Antibody Fv substitutions against a Strongyloidea C-type lectin domain-containing protein

The binder covers a helix on the target, a C-type lectin domain-containing protein from Strongyloidea, together with nearby loops and the edge of a strand. This surface mixes acidic side chains with an arginine and several hydrophobic residues.

Target sequence, possibly one domain of the protein: MTVYSTCLAFSVYFGTVANQENFADAEDECMRIGGHLPSISNAFENAAVQNAVQKLLGTNFGGKIIIGYSNLMNKGFTWSDGNPSKYTNWAPGEPVTAVGGVAWMDFLTGWWNTAAPLATSHFICALPSHRINC

Starting antibody Fv: VH: QVQLQQSGAELVRPGTSVKVSCKASGYTVTSLGFEWIKQRPGQGLEWIGVIFPYIDKINYNEKFRVKATLTADKSSSTAYMQLSSLTSDDSAVYFCARKLFDYWGQGTLVTVSA VL: DIVMTQAAPSVPVTPGESVSISCRSSKSLKPNLFGYLLFWFLQRPGQSPQVLIYRTSNRFSGVPDRFSGSGSGTAFTLRISRVEAEDVGVYYCMQIQGVLSTFGSGTRLEIK

Modelled complex:
């Protein structure tokens, strides 16, 4: 297992290629370690998540990961960690909203697509920065 | 078939240490976490802590942070809990469980007796 | 620190009747997008606990539909309709809030 950690004001990422879950179960597992599925407020953060995925999961897992963005409350897409950001990076033709979906990211392109809520994929967890005296 | 096989009963003296093991076999899915739970005779369940071997994270119930030490061997899918400085209050059945408590081991009886 | 209390330590029941088991938290639990991480377990005599209900109201695989869960905030309930003799044991609620877990005090179901 590889931990991607830097001295930043926002996130440290954790993940393992051995684990695939649906959105809800993935978020529950992230919360168990004190984090959430990643939220993304801008293109810089989108690239940071892509880089973390590559370092933690490698490139041989099929290319999609779950991010913390979903429309499971049927009130529009929201971030599971409560981030109010309106930033999106949907691929052309996305989101496909008829299924009340969750968002996955293609880690190579950084573009997002909707997926069915019970579909499973890999994921990483984002935890708040905890570096002492940073 | 997911199974959590725990080590056998222990009869130990006060002031010593004991180490309980929990071996996971499931044939299909690697668990992210092993939960540990204490049950004193005739009493309820107490959560001790959880270890996530694949990400090297451990969360303890503060009550047990000094008493218990959680470790794991990823290559054998085995989690361990060591209890230190044993007293009669540590006499209990100790369970391991898989992440989110969906499967439980059979329990390990630890008896601390002079 | 969250304390989970099951006010009834024991509930006698006649087979075929319905029963409700209550669980209260000392603080209002915060739900995630999918509800409260609130679980119910049954421990039969001499056995390990087994999960019945996860995330407040979802039955675990193989659990009969006569078991149901509900609740929010500080108050949660497990309902057992048409109680059978095999339902004897101790019922525990449990909550997960972030990195910590807390079990309820337990409620013994007894056939009278």
């Amino acid at each position: 297992m590889t931990v991607y950690s830097t001295c930043l004001a926002f996130s440290v990422y954790f993940g393992t290629v051995a684990n695939q879950e649906n959105f809800a179960d993935a978020e529950d597992e992230c919360m168990r370690i004190g984090g959430h599925l990643p939220s993304i407020s801008n293109a810089f953060e989108n690239a940071a998540v892509q880089n973390a995925v590559q370092k933690l999961l490698g490139t041989n897992f099929g290319g999609k990961i779950i991010i913390g963005y979903s429309n499971l409350m049927n009130k529009g897409f929201t971030w599971s960690d409560g981030n109010p950001s309106k930033y999106t990076n949907w691929a052309p033709g996305e989101p496909v909203t008829a299924v009340g979906g969750v968002a996955w990211m293609d880690f190579l392109t950084g573009w997002w697509n909707t997926a069915a809520p019970l579909a499973t994929s890999h994921f990483i967890c984002a935890l708040p920065s905890h570096r002492i005296n940073c | 078939q997911v199974q959590l096989q725990q080590s056998g009963a222990e009869l130990v003296r006060p002031g010593t240490s004991v180490k309980v093991s929990c071996k996971a076999s499931g044939y299909t899915v690697t668990s992210l976490g092993f939960e540990w739970i204490k049950q004193r005779p005739g009493q309820g369940l107490e959560w001790i802590g959880v270890i996530f071997p694949y990400i090297d994270k451990i969360n303890y119930n503060e009550k047990f942070r000094v008493k218990a030490t959680l470790t794991a061997d990823k290559s054998s899918s085995t989690a361990y809990m060591q209890l230190s400085s044993l007293t009669s209050d540590d006499s209990a059945v100790y369970f391991c469980a898989r992440k989110l408590f969906d499967y439980w081991g059979q329990g390990t009886l630890v008896t601390v007796s002079a | 620190d969250i304390v989970m209390t099951q006010a009834a330590p024991s509930v006698p029941v006649t087979p075929g009747e319905s029963v409700s088991i209550s669980c209260r938290s000392s603080k209002s639990l915060k739900p995630n997008l999918f509800g409260y991480l609130l679980f119910w377990f049954l421990q039969r005599p001499g056995q390990s606990p087994q999960v019945l209900i996860y995330r407040t109201s979802n039955r675990f695989s193989g659990v009969p539909d006569r078991f149901s869960g509900s609740g929010s905030g500080t108050a949660f309930t497990l309902r057992i309709s048409r109680v059978e003799a095999e339902d004897v044991g101790v019922y525990y609620c449990m909550q997960i809030q972030g990195v910590l877990s807390t079990f309820g005090s337990g409620t013994r179901l007894e056939i009278k």

Binder residues carry H: for the heavy chain or L: for the light chain, and target residues have no prefix. Numbering is sequential along each chain. All structures and effects on binding here come from computation, with no experimental measurement.

In the starting model, target R32 forms a salt bridge with H:E35, hydrogen-bonds to L:S101 and the backbone of L:V99, and lies against H:F52 and L:I96. H:K99 pairs with E21 and E29, and L:R55 with D25 and D28. H:I55 covers F14 and I33, while L:F34 rests on a patch that includes F23, A24 and L72.

Design 1. H:L32Y replaces a CDR-H1 leucine that only grazes E29. Predicted binding is far weaker than for the start, which remains the running best. The variant has no reliable pose, so its contacts cannot be read. The larger, more rigid ring may not fit beside the helix.

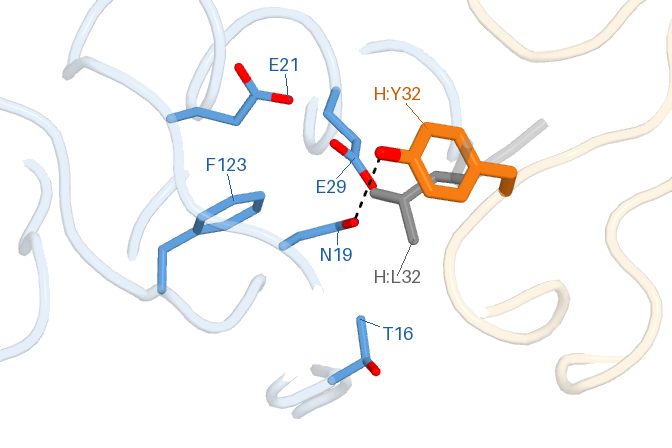
H:L32Y, with the old side chain in gray, the new one in orange, and target residues including N19, E21 and E29 in blue. The close-ups each come from a single predicted structure, whose polar contacts are dashed; the text follows the consensus of the predictions, so the two can differ.

Design 2. L:L33Y in CDR-L1 comes with L:V99T in CDR-L3. The leucine touches S80, and the valine hydrogen-bonds to R32 through its backbone. The pair ranks better and becomes the running best. L:Y33 spreads over F23, M73, W79 and S80 and hydrogen-bonds to S70 and T78, while L:T99 keeps the backbone bond. An aromatic ring tipped with a hydroxyl seems well suited to this partly hydrophobic, partly polar patch, although the two substitutions are not separated here.

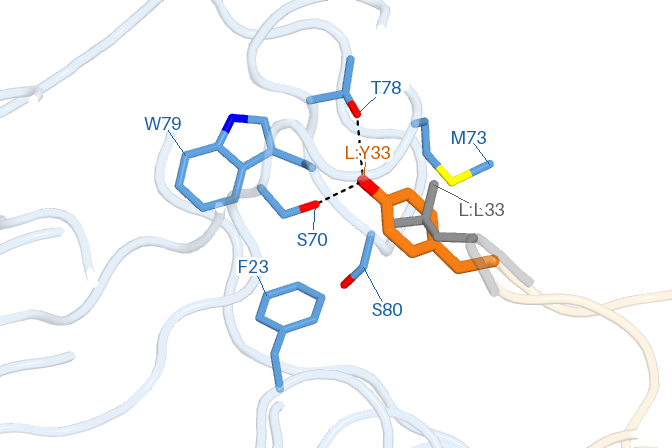
L:L33Y with target F23, S70, M73, T78, W79 and S80.

Design 3. H:D102H changes a CDR-H3 aspartate that has no persistent contact with the target. Predicted affinity rises, and the substitution is carried forward. The histidine makes no lasting contact either. Elsewhere, the backbone of L:G98 gains a hydrogen bond to R32, and H:K99 stops packing against E29. The effect is presumably indirect: removing a negative charge may suit an acidic target surface, or the loop may settle differently.

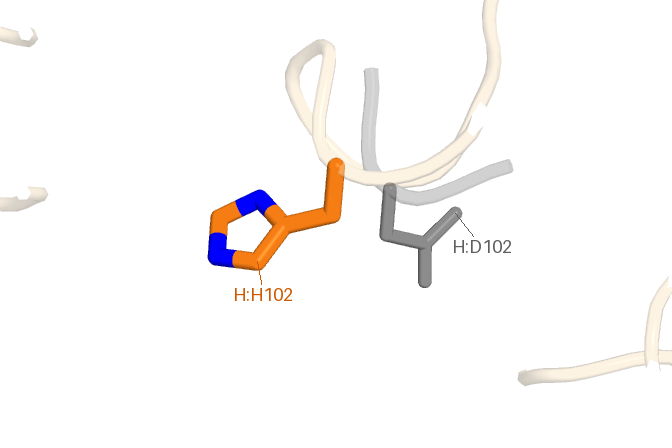
H:D102H, with no target residue near enough to be drawn.

Design 4. H:L100N and H:F101D alter adjacent CDR-H3 residues. The leucine lies against D28 and R32, and the phenylalanine just reaches R32. Together they are predicted to impair binding severely, and neither is kept. No dependable pose emerges. The polar replacements probably remove hydrophobic support around R32, and the aspartate adds negative charge near an acidic helix, but the share of each is unknown.

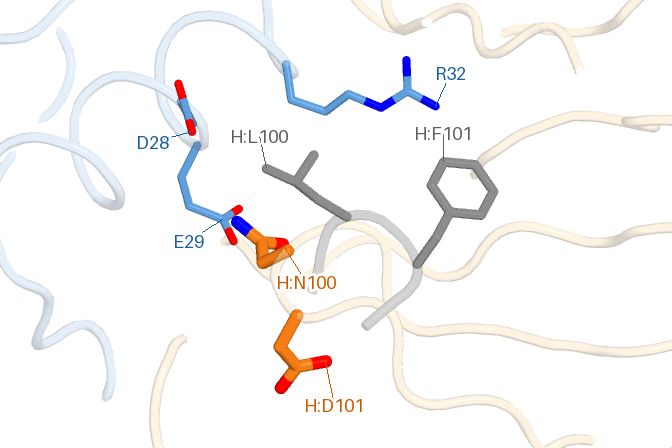
H:L100N and H:F101D laid onto the earlier design's pose, with target D28, E29 and R32.

Design 5. L:N32G removes a CDR-L1 side chain that hydrogen-bonds to D28 and rests on M31. Predicted binding is stronger, making this the running best. Glycine only brushes M31, but L:L37 now packs against D28 and M31, and L:R55 gains a hydrogen bond to the backbone of A24. The extra room or backbone freedom may let these residues sit closer, outweighing the lost hydrogen bond.

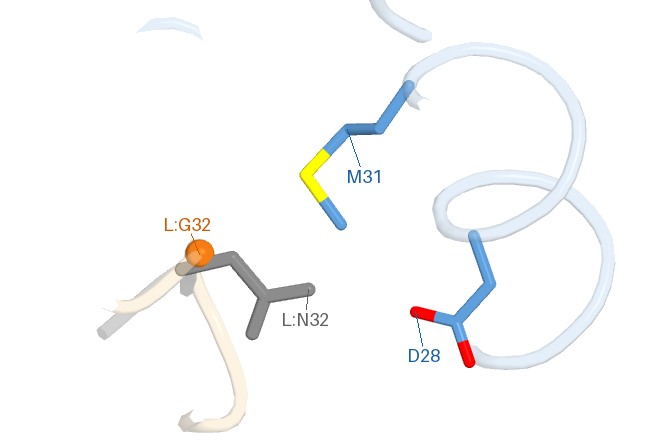
L:N32G beside target D28 and M31.

Design 6. L:G32N restores the asparagine, and L:Y33W enlarges the adjacent ring. The glycine has only slight contact with M31, while the tyrosine lies on F23, M73 and S80 and hydrogen-bonds to S70 and T78. This design ranks far worse and is dropped. L:N32 recovers its contacts with D28 and M31, and L:W33 packs against M73, T78, W79 and S80 without the tyrosine's hydrogen bonds. L:F34 loses M73 and L:L37 loses M31, though H:K57 gains a bond to the backbone of I33. Undoing design 5 probably explains some of the loss, and tryptophan's lack of a hydroxyl may add to it.

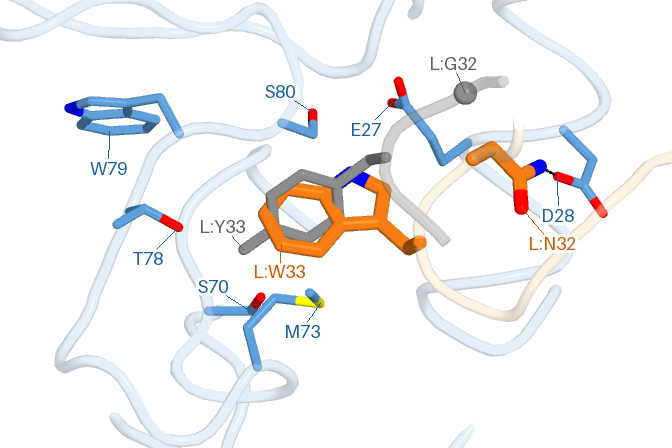
L:G32N and L:Y33W with target residues including D28, S70, M73, T78 and W79.

Design 7. H:T28G removes the side chain of a CDR-H1 threonine that lightly touches A18. Predicted affinity is about the same, so design 5 stays the running best. Glycine makes only glancing contact with A18 and N19, and the threonine appears to contribute little at this edge of the interface.

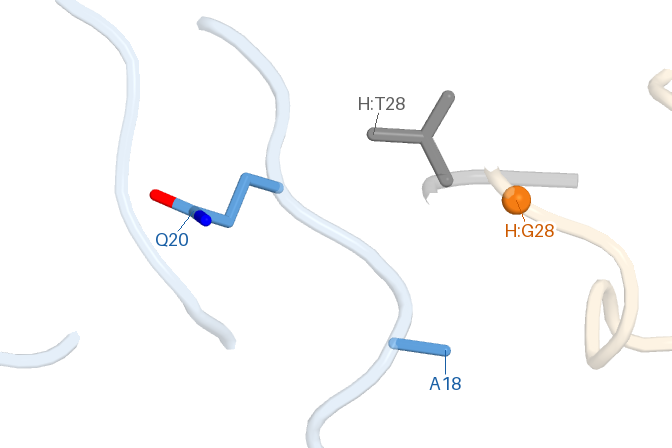
H:T28G near target A18 and Q20.

Design 8. H:T28S and H:T30L replace two CDR-H1 threonines, each in marginal contact with A18. The design ranks about level with the running best and is not carried forward. Serine still skims A18, and leucine just reaches N19. The added hydrophobic surface probably finds too little to bury against in this loop.

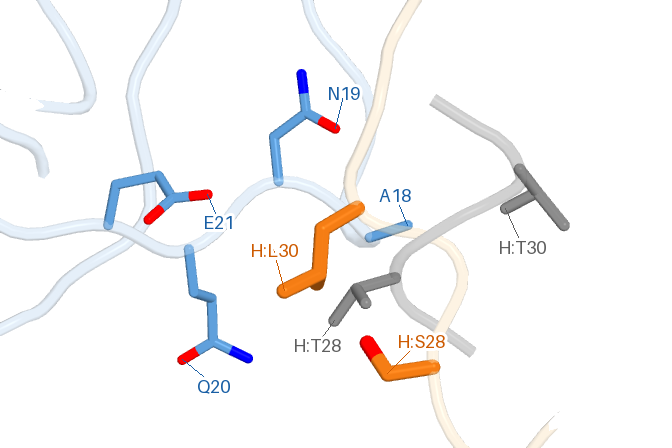
H:T28S and H:T30L, with the old binder laid onto the new pose, beside target A18, N19, Q20 and E21.

Design 9. L:Y54L changes a framework tyrosine that grazes D25. Predicted binding hardly moves, and the tyrosine stays. Leucine has no consistent contact with the target. H:K99 gains packing and a salt bridge with D25, L:R55 trades its contacts with A24 for packing against D28, and L:L37 loses D28. These gains and losses may roughly cancel.

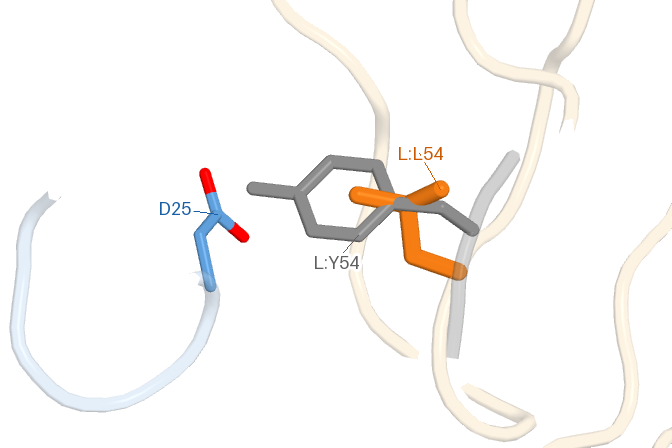
L:Y54L with target D25.

Design 10. L:R55L replaces the CDR-L2 arginine that forms salt bridges with D25 and D28, lies against A24 and hydrogen-bonds to its backbone. Predicted affinity falls sharply, and the running best is unchanged. Leucine scarcely reaches D28, and L:L37 loses its packing there. A new backbone hydrogen bond from H:L32 to E29 does not make up the difference. The likely cause is that two target carboxylates lose their positively charged partner.

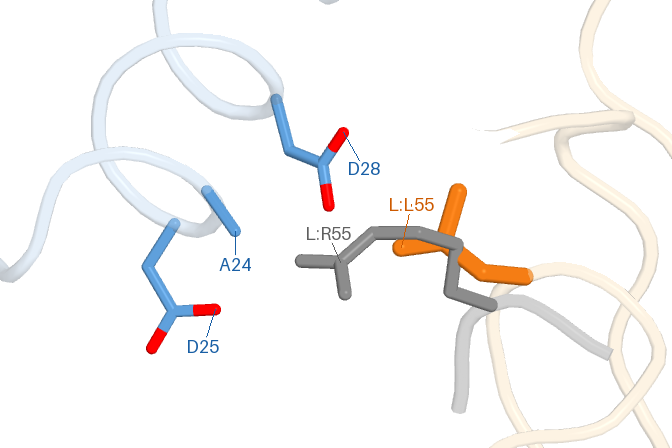
L:R55L with target A24, D25 and D28.

Design 11. H:K57L exchanges a CDR-H2 lysine that has only faint contact with I33. The substitution is predicted to improve binding and joins the running best. Leucine touches I33 just as lightly, and L:R55 loses its hydrogen bond to the backbone of A24, so the contacts do not explain the gain. A nonpolar side chain may be a better neighbour for I33.

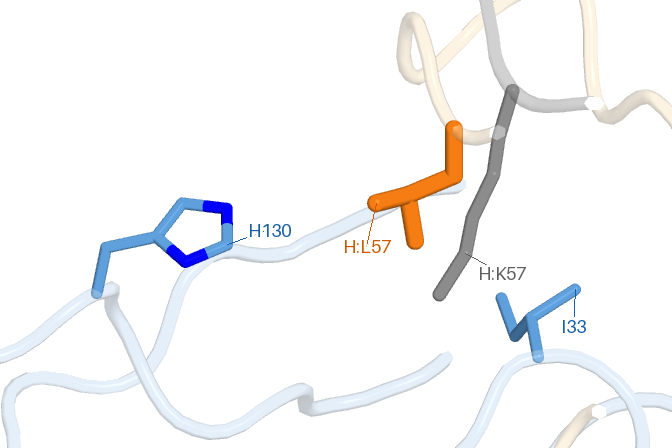
H:K57L near target I33 and H130.

Design 12. L:Y33N puts a small amide in place of the tyrosine that covers F23, M73, W79 and S80 and hydrogen-bonds to S70 and T78. Predicted binding is weaker, so the tyrosine is retained. The pose shifts, with asparagine touching M73 and S80 and bonding to the backbone of S80, while L:F34 exchanges M73 for E27. Asparagine seems too short to span the patch. Taken with the leucine and tryptophan variants, this suggests that the site favors a ring and a well-placed hydroxyl together.

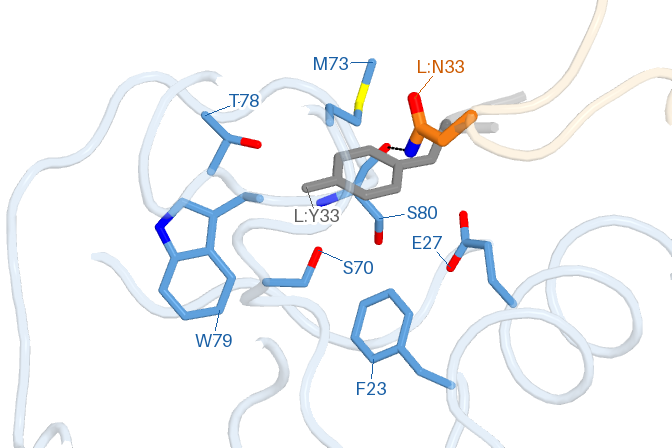
L:Y33N with target residues including F23, S70, M73, T78 and S80.

Design 13. H:Y54I replaces a CDR-H2 tyrosine with no stable contact on the target. The ranking is essentially unchanged, and the substitution is not kept. Isoleucine packs against G15 and T16, and H:S31 gains a hydrogen bond to E29. These added contacts may be too exposed to solvent to give a net benefit.

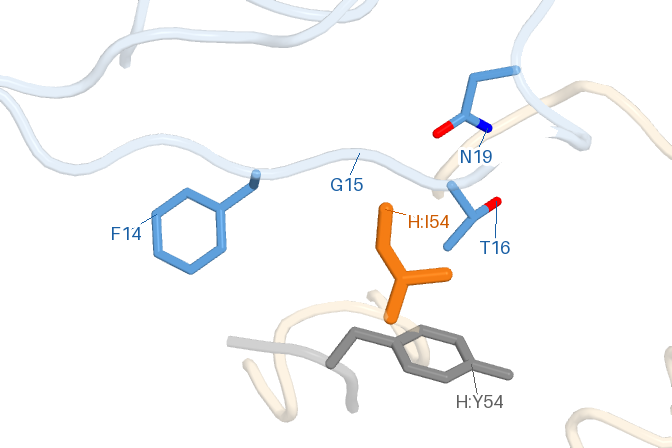
H:Y54I beside target F14, G15, T16 and N19.

Design 14. L:R55Y puts tyrosine in place of the arginine that bridges D25 and D28. The design ranks worse, and the arginine stays. Tyrosine packs against D28 and hydrogen-bonds to it, but the salt bridges are gone. CDR-H1 gains hydrogen bonds to E21 and E29, while packing is lost between H:T30 and A18, H:L100 and E29, and L:L37 and D28. As with leucine, a neutral side chain apparently cannot replace the charge, though tyrosine's hydrogen bond may soften the loss.

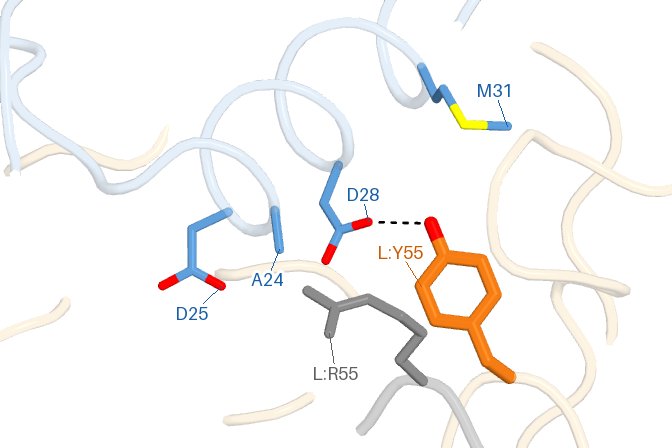
L:R55Y with target A24, D25, D28 and M31.

Design 11 is the best overall. It carries L:L33Y, L:V99T, H:D102H, L:N32G and H:K57L, ranks far better than the start, and has a confidently predicted interface.

Final sequence: VH: QVQLQQSGAELVRPGTSVKVSCKASGYTVTSLGFEWIKQRPGQGLEWIGVIFPYIDLINYNEKFRVKATLTADKSSSTAYMQLSSLTSDDSAVYFCARKLFHYWGQGTLVTVSA VL: DIVMTQAAPSVPVTPGESVSISCRSSKSLKPGYFGYLLFWFLQRPGQSPQVLIYRTSNRFSGVPDRFSGSGSGTAFTLRISRVEAEDVGVYYCMQIQGTLSTFGSGTRLEIK

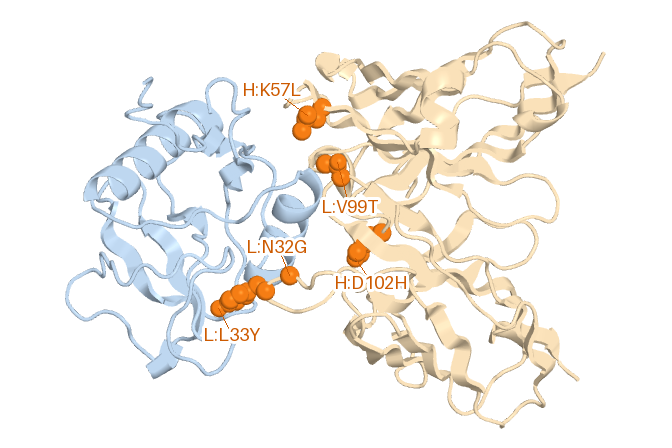
The whole final complex, with the target in pale blue, the binder in pale orange, and side chains that differ from the start as orange spheres.

The predictions favor a binder that meets the helix's acidic residues with positive charge and encloses its arginine. L:R55 pairs with D25 and D28, and H:K99 with E21. R32 takes a salt bridge from H:E35, hydrophobic cover from H:F52, H:L100 and L:I96, and hydrogen bonds from L:S101 and the CDR-L3 backbone, though most of these roles rest on modelled contacts alone.

Beside the helix, the predictions favor tyrosine at L:33, which combines packing over F23, M73 and W79 with hydrogen bonds to S70 and T78. L:F34, L:L37 and H:I55 supply further hydrophobic contact. Glycine is preferred to asparagine at L:32, leucine to lysine at H:57 and histidine to aspartate at H:102, despite little or no direct contact. The substitutions tried at H:28, H:30, H:54 and L:54 make little difference. The predictions argue against a neutral residue at L:55, asparagine at L:33, tyrosine at H:32, L:G32N combined with L:Y33W, and making H:100 and H:101 polar together.